A phenylalanine sits in a short loop between two helices, with charged and aromatic side chains around it. This is our site, on an HTH merR-type domain-containing protein from Bacillales, and the binder is an antibody Fv. Every structure and every shift in binding here comes from computation, and none has been measured.

The target sequence: MESKVMSIGVVCELTGLTERQIRYYEERKLIFPERTKGGNRRYSFEDVKIIQEIHQKMQEGFNTFELKELNKTKKQRCTPIFR

The starting design: VH: QVQLVQSGAEVKKPGASVKVSCKASGYDFDDSWIHWVRQAPGQGLEWMGRINPLENMIKYAPRLQDRVTMTRDTSTSTVYMELSSLRSEDTAVYYCARPGNEDNVYWGQGTTVTVSS VL: DVVMTQSPLSLPVTLGQPASISCKSSQSLLTSDGISYLNWFQQRPGQSPRRLIYWTPNRVSGVPDRFSGSGSGTDFTLKISRVEAEDVGVYYCMQSGPDSDTFGQGTRLEIK

Backbone model:
Amino acid sequence: MESKVMSIGVVCELTGLTERQIRYYEERKLIFPERTKGGNRRYSFEDVKIIQEIHQKMQEGFNTFELKELNKTKKQRCTPIFR
Amino acid sequence: QVQLVQSGAEVKKPGASVKVSCKASGYDFDDSWIHWVRQAPGQGLEWMGRINPLENMIKYAPRLQDRVTMTRDTSTSTVYMELSSLRSEDTAVYYCARPGNEDNVYWGQGTTVTVSS
Amino acid sequence: DVVMTQSPLSLPVTLGQPASISCKSSQSLLTSDGISYLNWFQQRPGQSPRRLIYWTPNRVSGVPDRFSGSGSGTDFTLKISRVEAEDVGVYYCMQSGPDSDTFGQGTRLEIK
Repeated sequence: MESKVMSIGVVCELTGLTERQIRYYEERKLIFPERTKGGNRRYSFEDVKIIQEIHQKMQEGFNTFELKELNKTKKQRCTPIFR
Repeated sequence: QVQLVQSGAEVKKPGASVKVSCKASGYDFDDSWIHWVRQAPGQGLEWMGRINPLENMIKYAPRLQDRVTMTRDTSTSTVYMELSSLRSEDTAVYYCARPGNEDNVYWGQGTTVTVSS
Repeated sequence: DVVMTQSPLSLPVTLGQPASISCKSSQSLLTSDGISYLNWFQQRPGQSPRRLIYWTPNRVSGVPDRFSGSGSGTDFTLKISRVEAEDVGVYYCMQSGPDSDTFGQGTRLEIK
């Protein structure tokens, strides 16, 4: 399991995105950061990769509903009938 | 309840510009792309472009890209579409439309723009 | 630029009979994720358009099940299994792409 240790400020520096954009993706249930006791968000490098993919898709004209639909399609293709 | 309320009808002369507003309410303004679609009398739908209220995301239809400008004002939850160098064939109803958080689409009431000499 | 071509442009139908509308794209709409980003809209007389089908074949919530979308790649079809009086209007296909969206010309459905 990848550790979630990065602050939102570090994620902004790594991705070039604003905190508002990153918080919005969480609000839309596209990413799932961990929270400290004080409510501070913590992210992993995998989260950074996912955030970058979301942003690229948003630039291509997808909205957050459509990205959630794409995630459902991926889950269906990864169901337990493994090849 | 999601609403898109557009500015009122406009009458313009050829060569002028028109700026149509679309004020959003009932949802987080940053939530989705807002599209502009127009329809000339008795004609089909034409996609003009899209703008996301989140930063730096705008696309224009290639046929219109030299004449259309889309902007936003987050303080008033409003997007704007400006069409310049108007011609008689730009006479149309102009709609803003927003894909919903689900599978639906919300439409503004439409703005009639008439271009005549 | 992706061109969407609908046929027929005018479709008179007897109440209770099926209707079928074709939409062809100038380029394949099939993407690597296996989805064709092809939508169908209905515009009733004097009303704003409404979406019926998104990313063929998904039916929008609240749209009657007599509407169905099918097809992949370049060839798409909207079917109405039994036409009702409320179905009168103009139907548009629309492709959604990374740089632009494109509507077909529209198909006027009317009761004969």

Numbering runs sequentially along each chain. Binder residues are marked heavy or light, and the rest belong to the target. Each mutant is compared with the parent, the best design so far.

Light D33, in CDR-L1, makes a backbone hydrogen bond to target R77. Would D to Y at position 33 be predicted to bind better or worse? Neither; about the same. The tyrosine rests against K57 and L70 instead, apparently an even trade, and the parent stays.

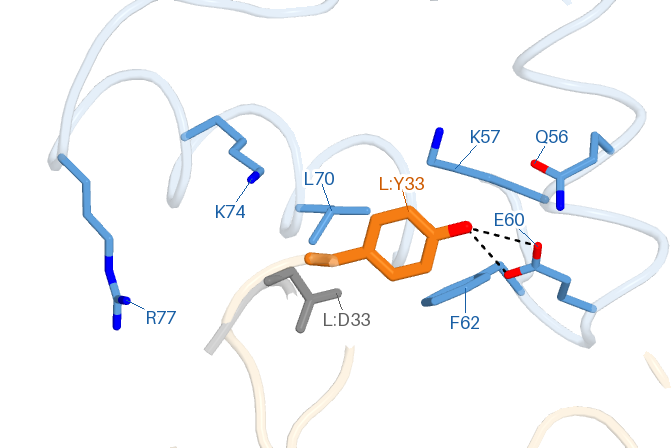
D (gray) to Y (orange) at light position 33, with target residues including K57, L70 and R77 in blue. Throughout, dashed lines are the polar contacts of just the one model drawn; the text goes by what most predictions agree on, which may be fewer bonds.

Next door, light G34 only grazes R77. Does G to N at position 34 gain or lose affinity? Predicted affinity is conserved. The asparagine finds no lasting partner, so its amide probably has little to contribute.

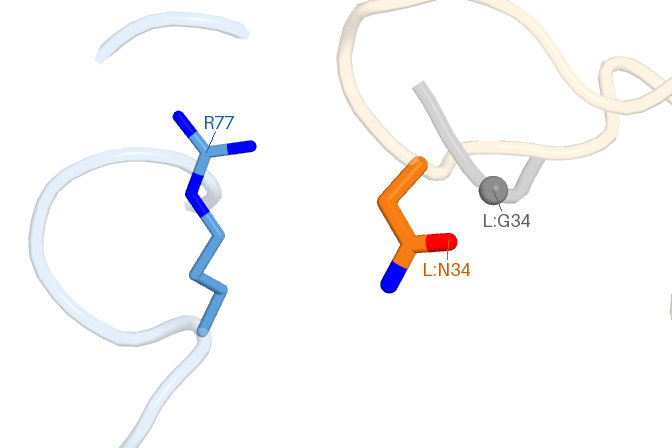
G to N at light position 34, with target R77.

Light I35 brushes L70 and T73. Do you think I to D at position 35 holds the target more firmly? No, less firmly, the prediction says. The mutant has no reliable modelled placement, so we can only suspect that a charge is unwelcome beside the target's leucine.

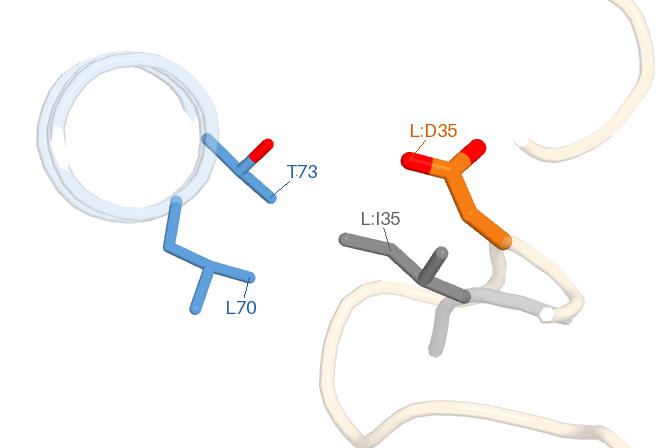
I to D at light position 35, laid onto the parent's pose, with target L70 and T73.

Heavy M57, in CDR-H2, lies against target M58 and Q59. Does M to I at position 57 make a stronger binder? No, it is predicted to bind about as well. Isoleucine keeps only Q59, while heavy L54 meets Q21 and heavy E55 hydrogen-bonds to Y25 and H55, perhaps in compensation.

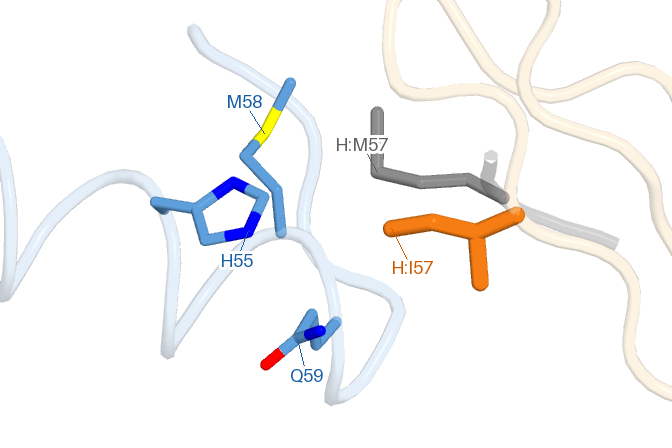
M to I at heavy position 57, with target H55, M58 and Q59.

Light W55, in CDR-L2, spreads across F62, E66, E69 and L70. True or false: W to L at position 55 would outperform the parent? False, it is predicted to underperform. No convincing bound arrangement emerges. Leucine is hydrophobic too, but probably too small to cover what the broad indole ring does.

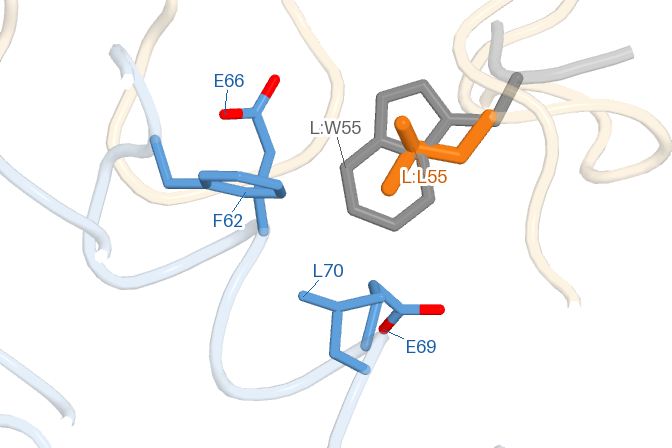
W to L at light position 55, with target F62, E66, E69 and L70.

Heavy D30, in CDR-H1, leans on R20 and forms a salt bridge with it. Would D to E at position 30 bind better or worse? About the same, by prediction. Glutamate gives up the packing but keeps the bridge, and heavy E55 meets Q21. Either acid seems to serve.

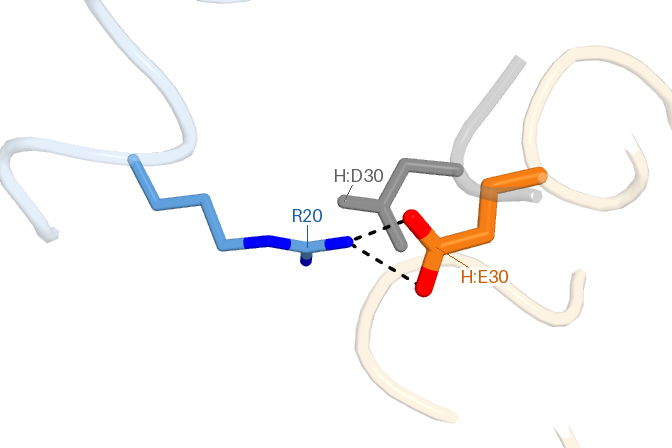
D to E at heavy position 30, with target R20.

Heavy R50, in CDR-H2, donates a hydrogen bond to the backbone of E60. What happens to affinity with R to L at position 50? Computed affinity falls. The mutant cannot be placed with confidence, but leucine's side chain has no donor, which may matter for this parent.

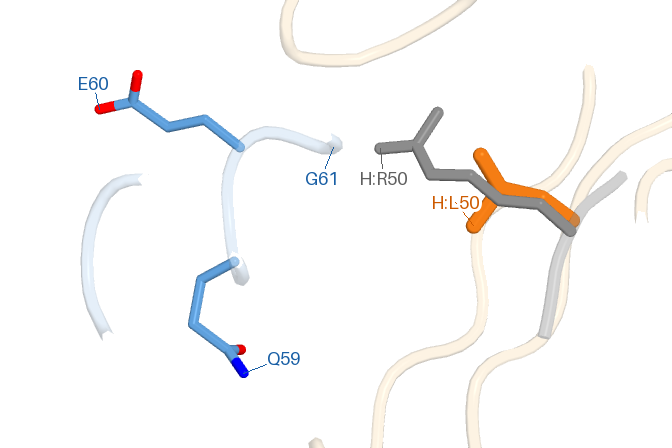
R to L at heavy position 50, with target Q59, E60 and G61.

Light Y37, in CDR-L1, rests on F62, our loop phenylalanine. Would you expect a firmer hold from Y to R at position 37? Yes, the predicted hold is far firmer, and this mutant becomes the parent. Arginine still lies against F62 and adds hydrogen bonds to the backbone of E60 and G61. Its long stem and donor-rich tip plausibly suit a loop that offers both a ring and carbonyls. Elsewhere, heavy L54, E55 and N101 engage R20, Q21 and R28 respectively, while heavy D31 and R50 lose hydrogen bonds to Y24 and E60.

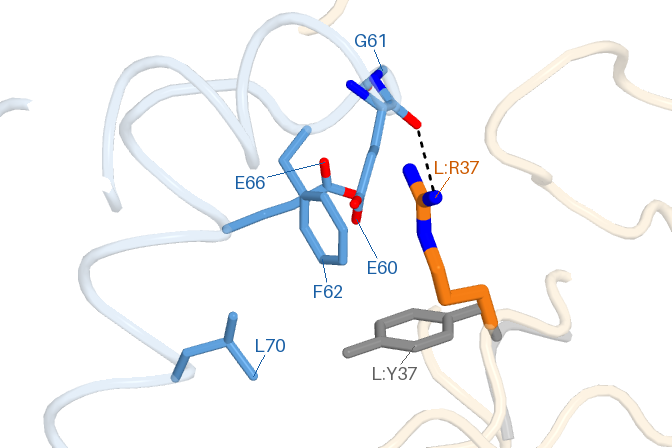
Y to R at light position 37, with target E60, G61, F62 and E66.

Heavy N101, in CDR-H3, now touches R28 and makes a backbone hydrogen bond to it. Is N to D at position 101 a stronger binder? No, its modelled binding is about as good. Both contacts persist, and the added charge forms no salt bridge, which may explain the tie.

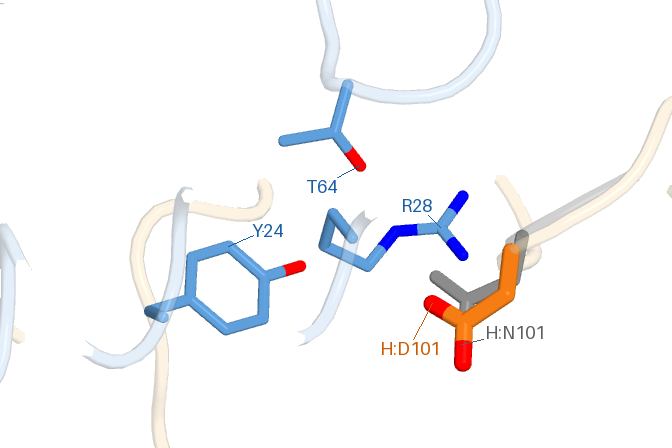
N to D at heavy position 101, with target Y24, R28 and T64.

In the same loop, heavy P99 scarcely reaches N63. True or false: P to Y at position 99 would beat the parent? False, they are predicted to tie. Heavy W33 settles against N63, but the tyrosine itself remains marginal, so its bulk seems to go unused.

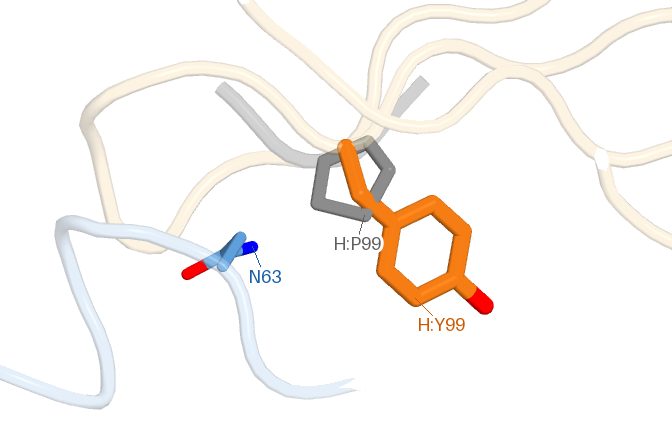
P to Y at heavy position 99, with target N63.

Heavy S32, in CDR-H1, makes only glancing contact with Y24. Would S to G at position 32 bind better or worse? Better, by prediction, and the change is carried forward. Glycine hardly touches Y24 either, but heavy D31 regains its hydrogen bond there and heavy W33 meets N63. Against that, heavy D28 approaches the like-charged E27, and heavy N101 loses its bond to R28. Glycine's flexibility may help its neighbours settle.

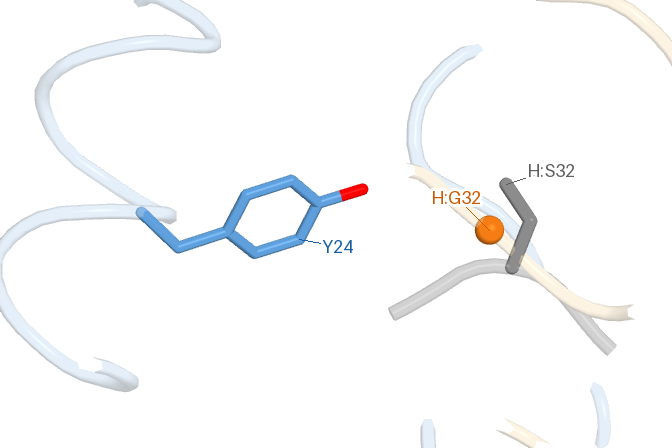
S to G at heavy position 32, with target Y24.

In this parent, light D33 forms a salt bridge with K57 and touches L70. Does D to V at position 33 gain or lose affinity? It loses predicted affinity. Valine keeps L70 but drops K57, and light I35 slips off L70. Tyrosine, tolerated in an earlier parent, reached both target residues, so the cost may lie in abandoning K57 altogether.

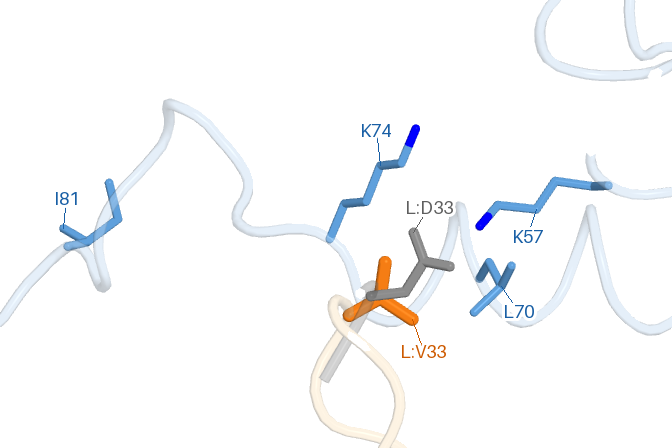
D to V at light position 33, with target K57, L70 and K74.

Light Y54, a framework residue, lies on F65 and hydrogen-bonds to E69. I wonder, does Y to M at position 54 tighten the grip? No, the computed grip is about as firm. Methionine keeps the F65 contact without the hydrogen bond, suggesting that nonpolar contact is enough here.

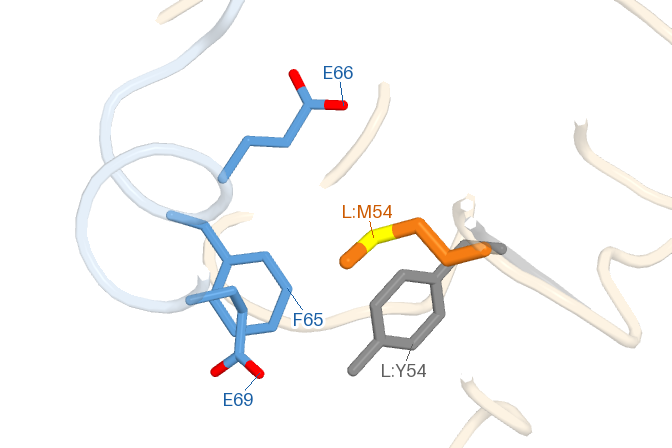
Y to M at light position 54, with target F65, E66 and E69.

Light R37 by now has a salt bridge with E66, besides its contacts with E60, G61 and F62. Does R to T at position 37 make a stronger binder? No, it is predicted to be far weaker. Threonine makes no lasting contact, presumably being too short. Heavy W33 exchanges its N63 contact for a hydrogen bond to the M58 backbone, and light W55 loses one to E66. The arginine stays.

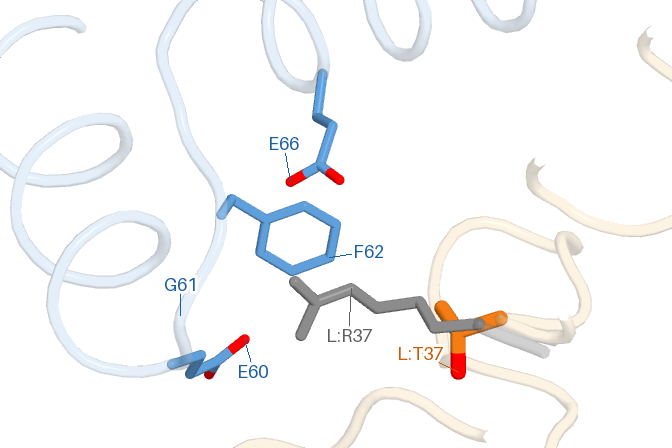
R to T at light position 37, with target E60, G61, F62 and E66.

Heavy E55, in CDR-H2, sits against Q21 and hydrogen-bonds to it and to Y25. True or false: E to F at position 55 would outperform the parent? True in the prediction, and this is the new parent. The ring nestles among target Q21, Y24, Y25, H55 and M58, a largely aromatic and nonpolar patch that likely suits it better than a carboxylate. Heavy L54 and N101 gain backbone hydrogen bonds to Q21 and R28, and heavy D28 escapes E27. The bridge from heavy D30 to R20 is lost, as is the bond from light R37 to E60.

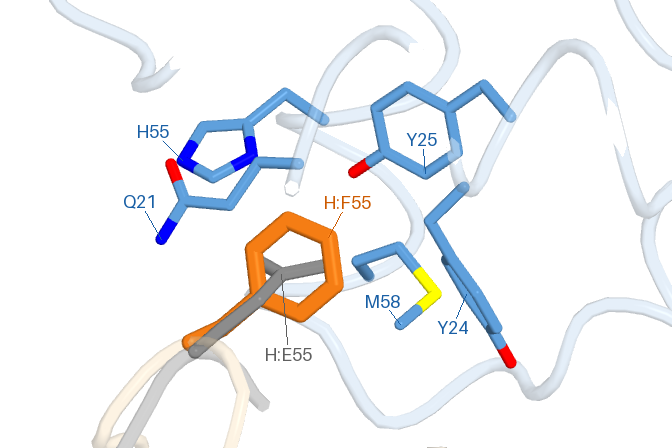
E to F at heavy position 55, with target Q21, Y24, Y25, H55 and M58.

Heavy N101 again touches R28 and bonds to it through the backbone. In this setting, does N to D at position 101 gain or lose affinity? Neither; predicted affinity holds. Aspartate stays against R28 and replaces the hydrogen bond with a salt bridge, apparently of similar worth.

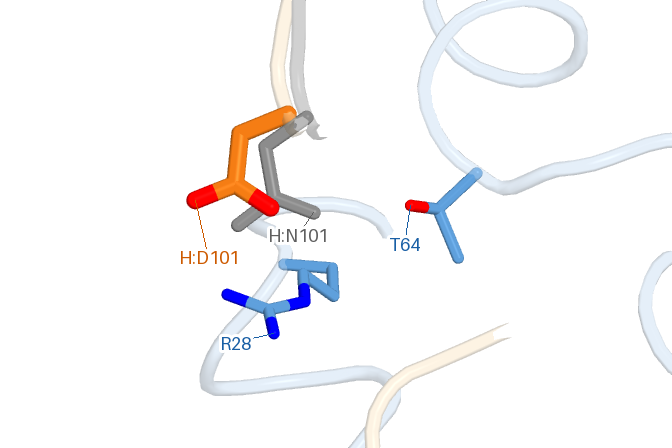
N to D at heavy position 101, with target R28 and T64.

Light P57, in CDR-L2, has no persistent contact with the target. Do you suppose P to S at position 57 binds more firmly? No, just as firmly, as modelled. Serine finds no partner either, probably because the position is too distant.

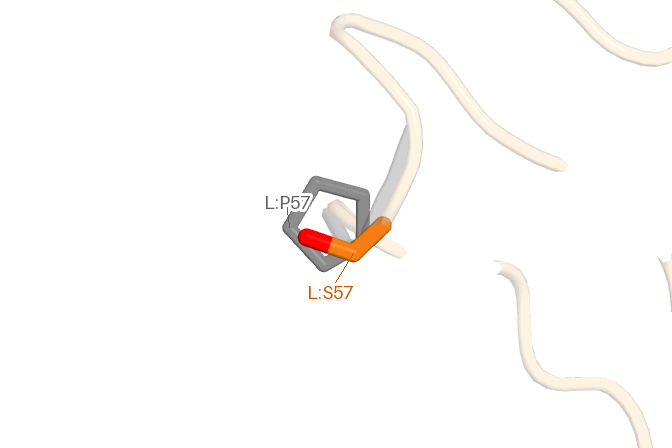
P to S at light position 57, with no target residue near enough to draw.

Light I35 now rests on L70. Is I to V at position 35 a stronger binder? No, it is expected to bind about as well. Valine preserves the contact. Given the loss with aspartate, nonpolar character seems to matter more here than exact size.

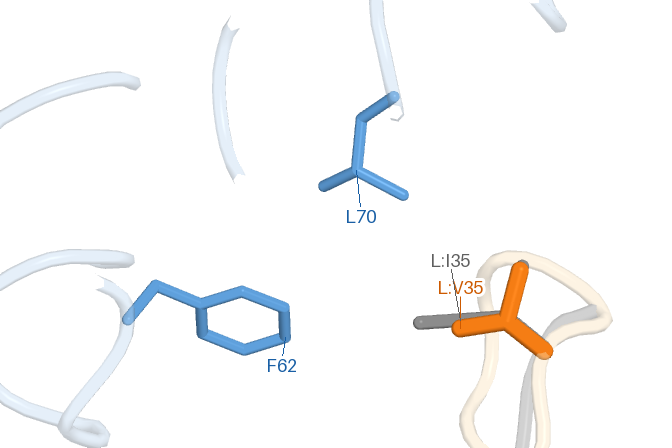
I to V at light position 35, with target F62 and L70.

The best design overall carries Y to R at light position 37, S to G at heavy position 32 and E to F at heavy position 55. It is predicted to bind far better than the start, with a confidently modelled interface.

Its sequence: VH: QVQLVQSGAEVKKPGASVKVSCKASGYDFDDGWIHWVRQAPGQGLEWMGRINPLFNMIKYAPRLQDRVTMTRDTSTSTVYMELSSLRSEDTAVYYCARPGNEDNVYWGQGTTVTVSS VL: DVVMTQSPLSLPVTLGQPASISCKSSQSLLTSDGISRLNWFQQRPGQSPRRLIYWTPNRVSGVPDRFSGSGSGTDFTLKISRVEAEDVGVYYCMQSGPDSDTFGQGTRLEIK

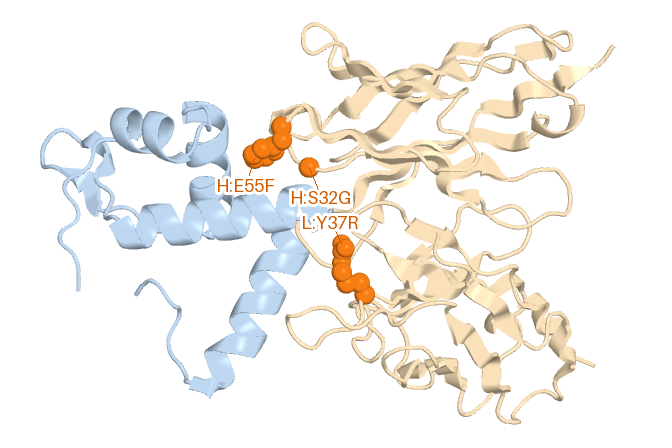
The whole final complex, with the target pale blue, the binder pale orange and the changed side chains as orange spheres.

What, then, does this target want? Around F62, the predictions favor arginine at light 37, reaching the loop backbone and E66, and a broad tryptophan at light 55. On the patch around Y24, Y25 and M58, they favor an aromatic ring at heavy 55. They also prefer glycine at heavy 32, between heavy D31 and W33, which hold Y24 and the loop. Near L70 they favor a nonpolar residue at light 35, and one at light 33 that can reach K57.

The predictions discourage shortening light 37 or 55, putting an acid at light 35 or valine at light 33, and, at least in the starting design, replacing heavy R50 with leucine. Extra bulk at heavy 99 or an added charge at heavy 101 brings no predicted gain.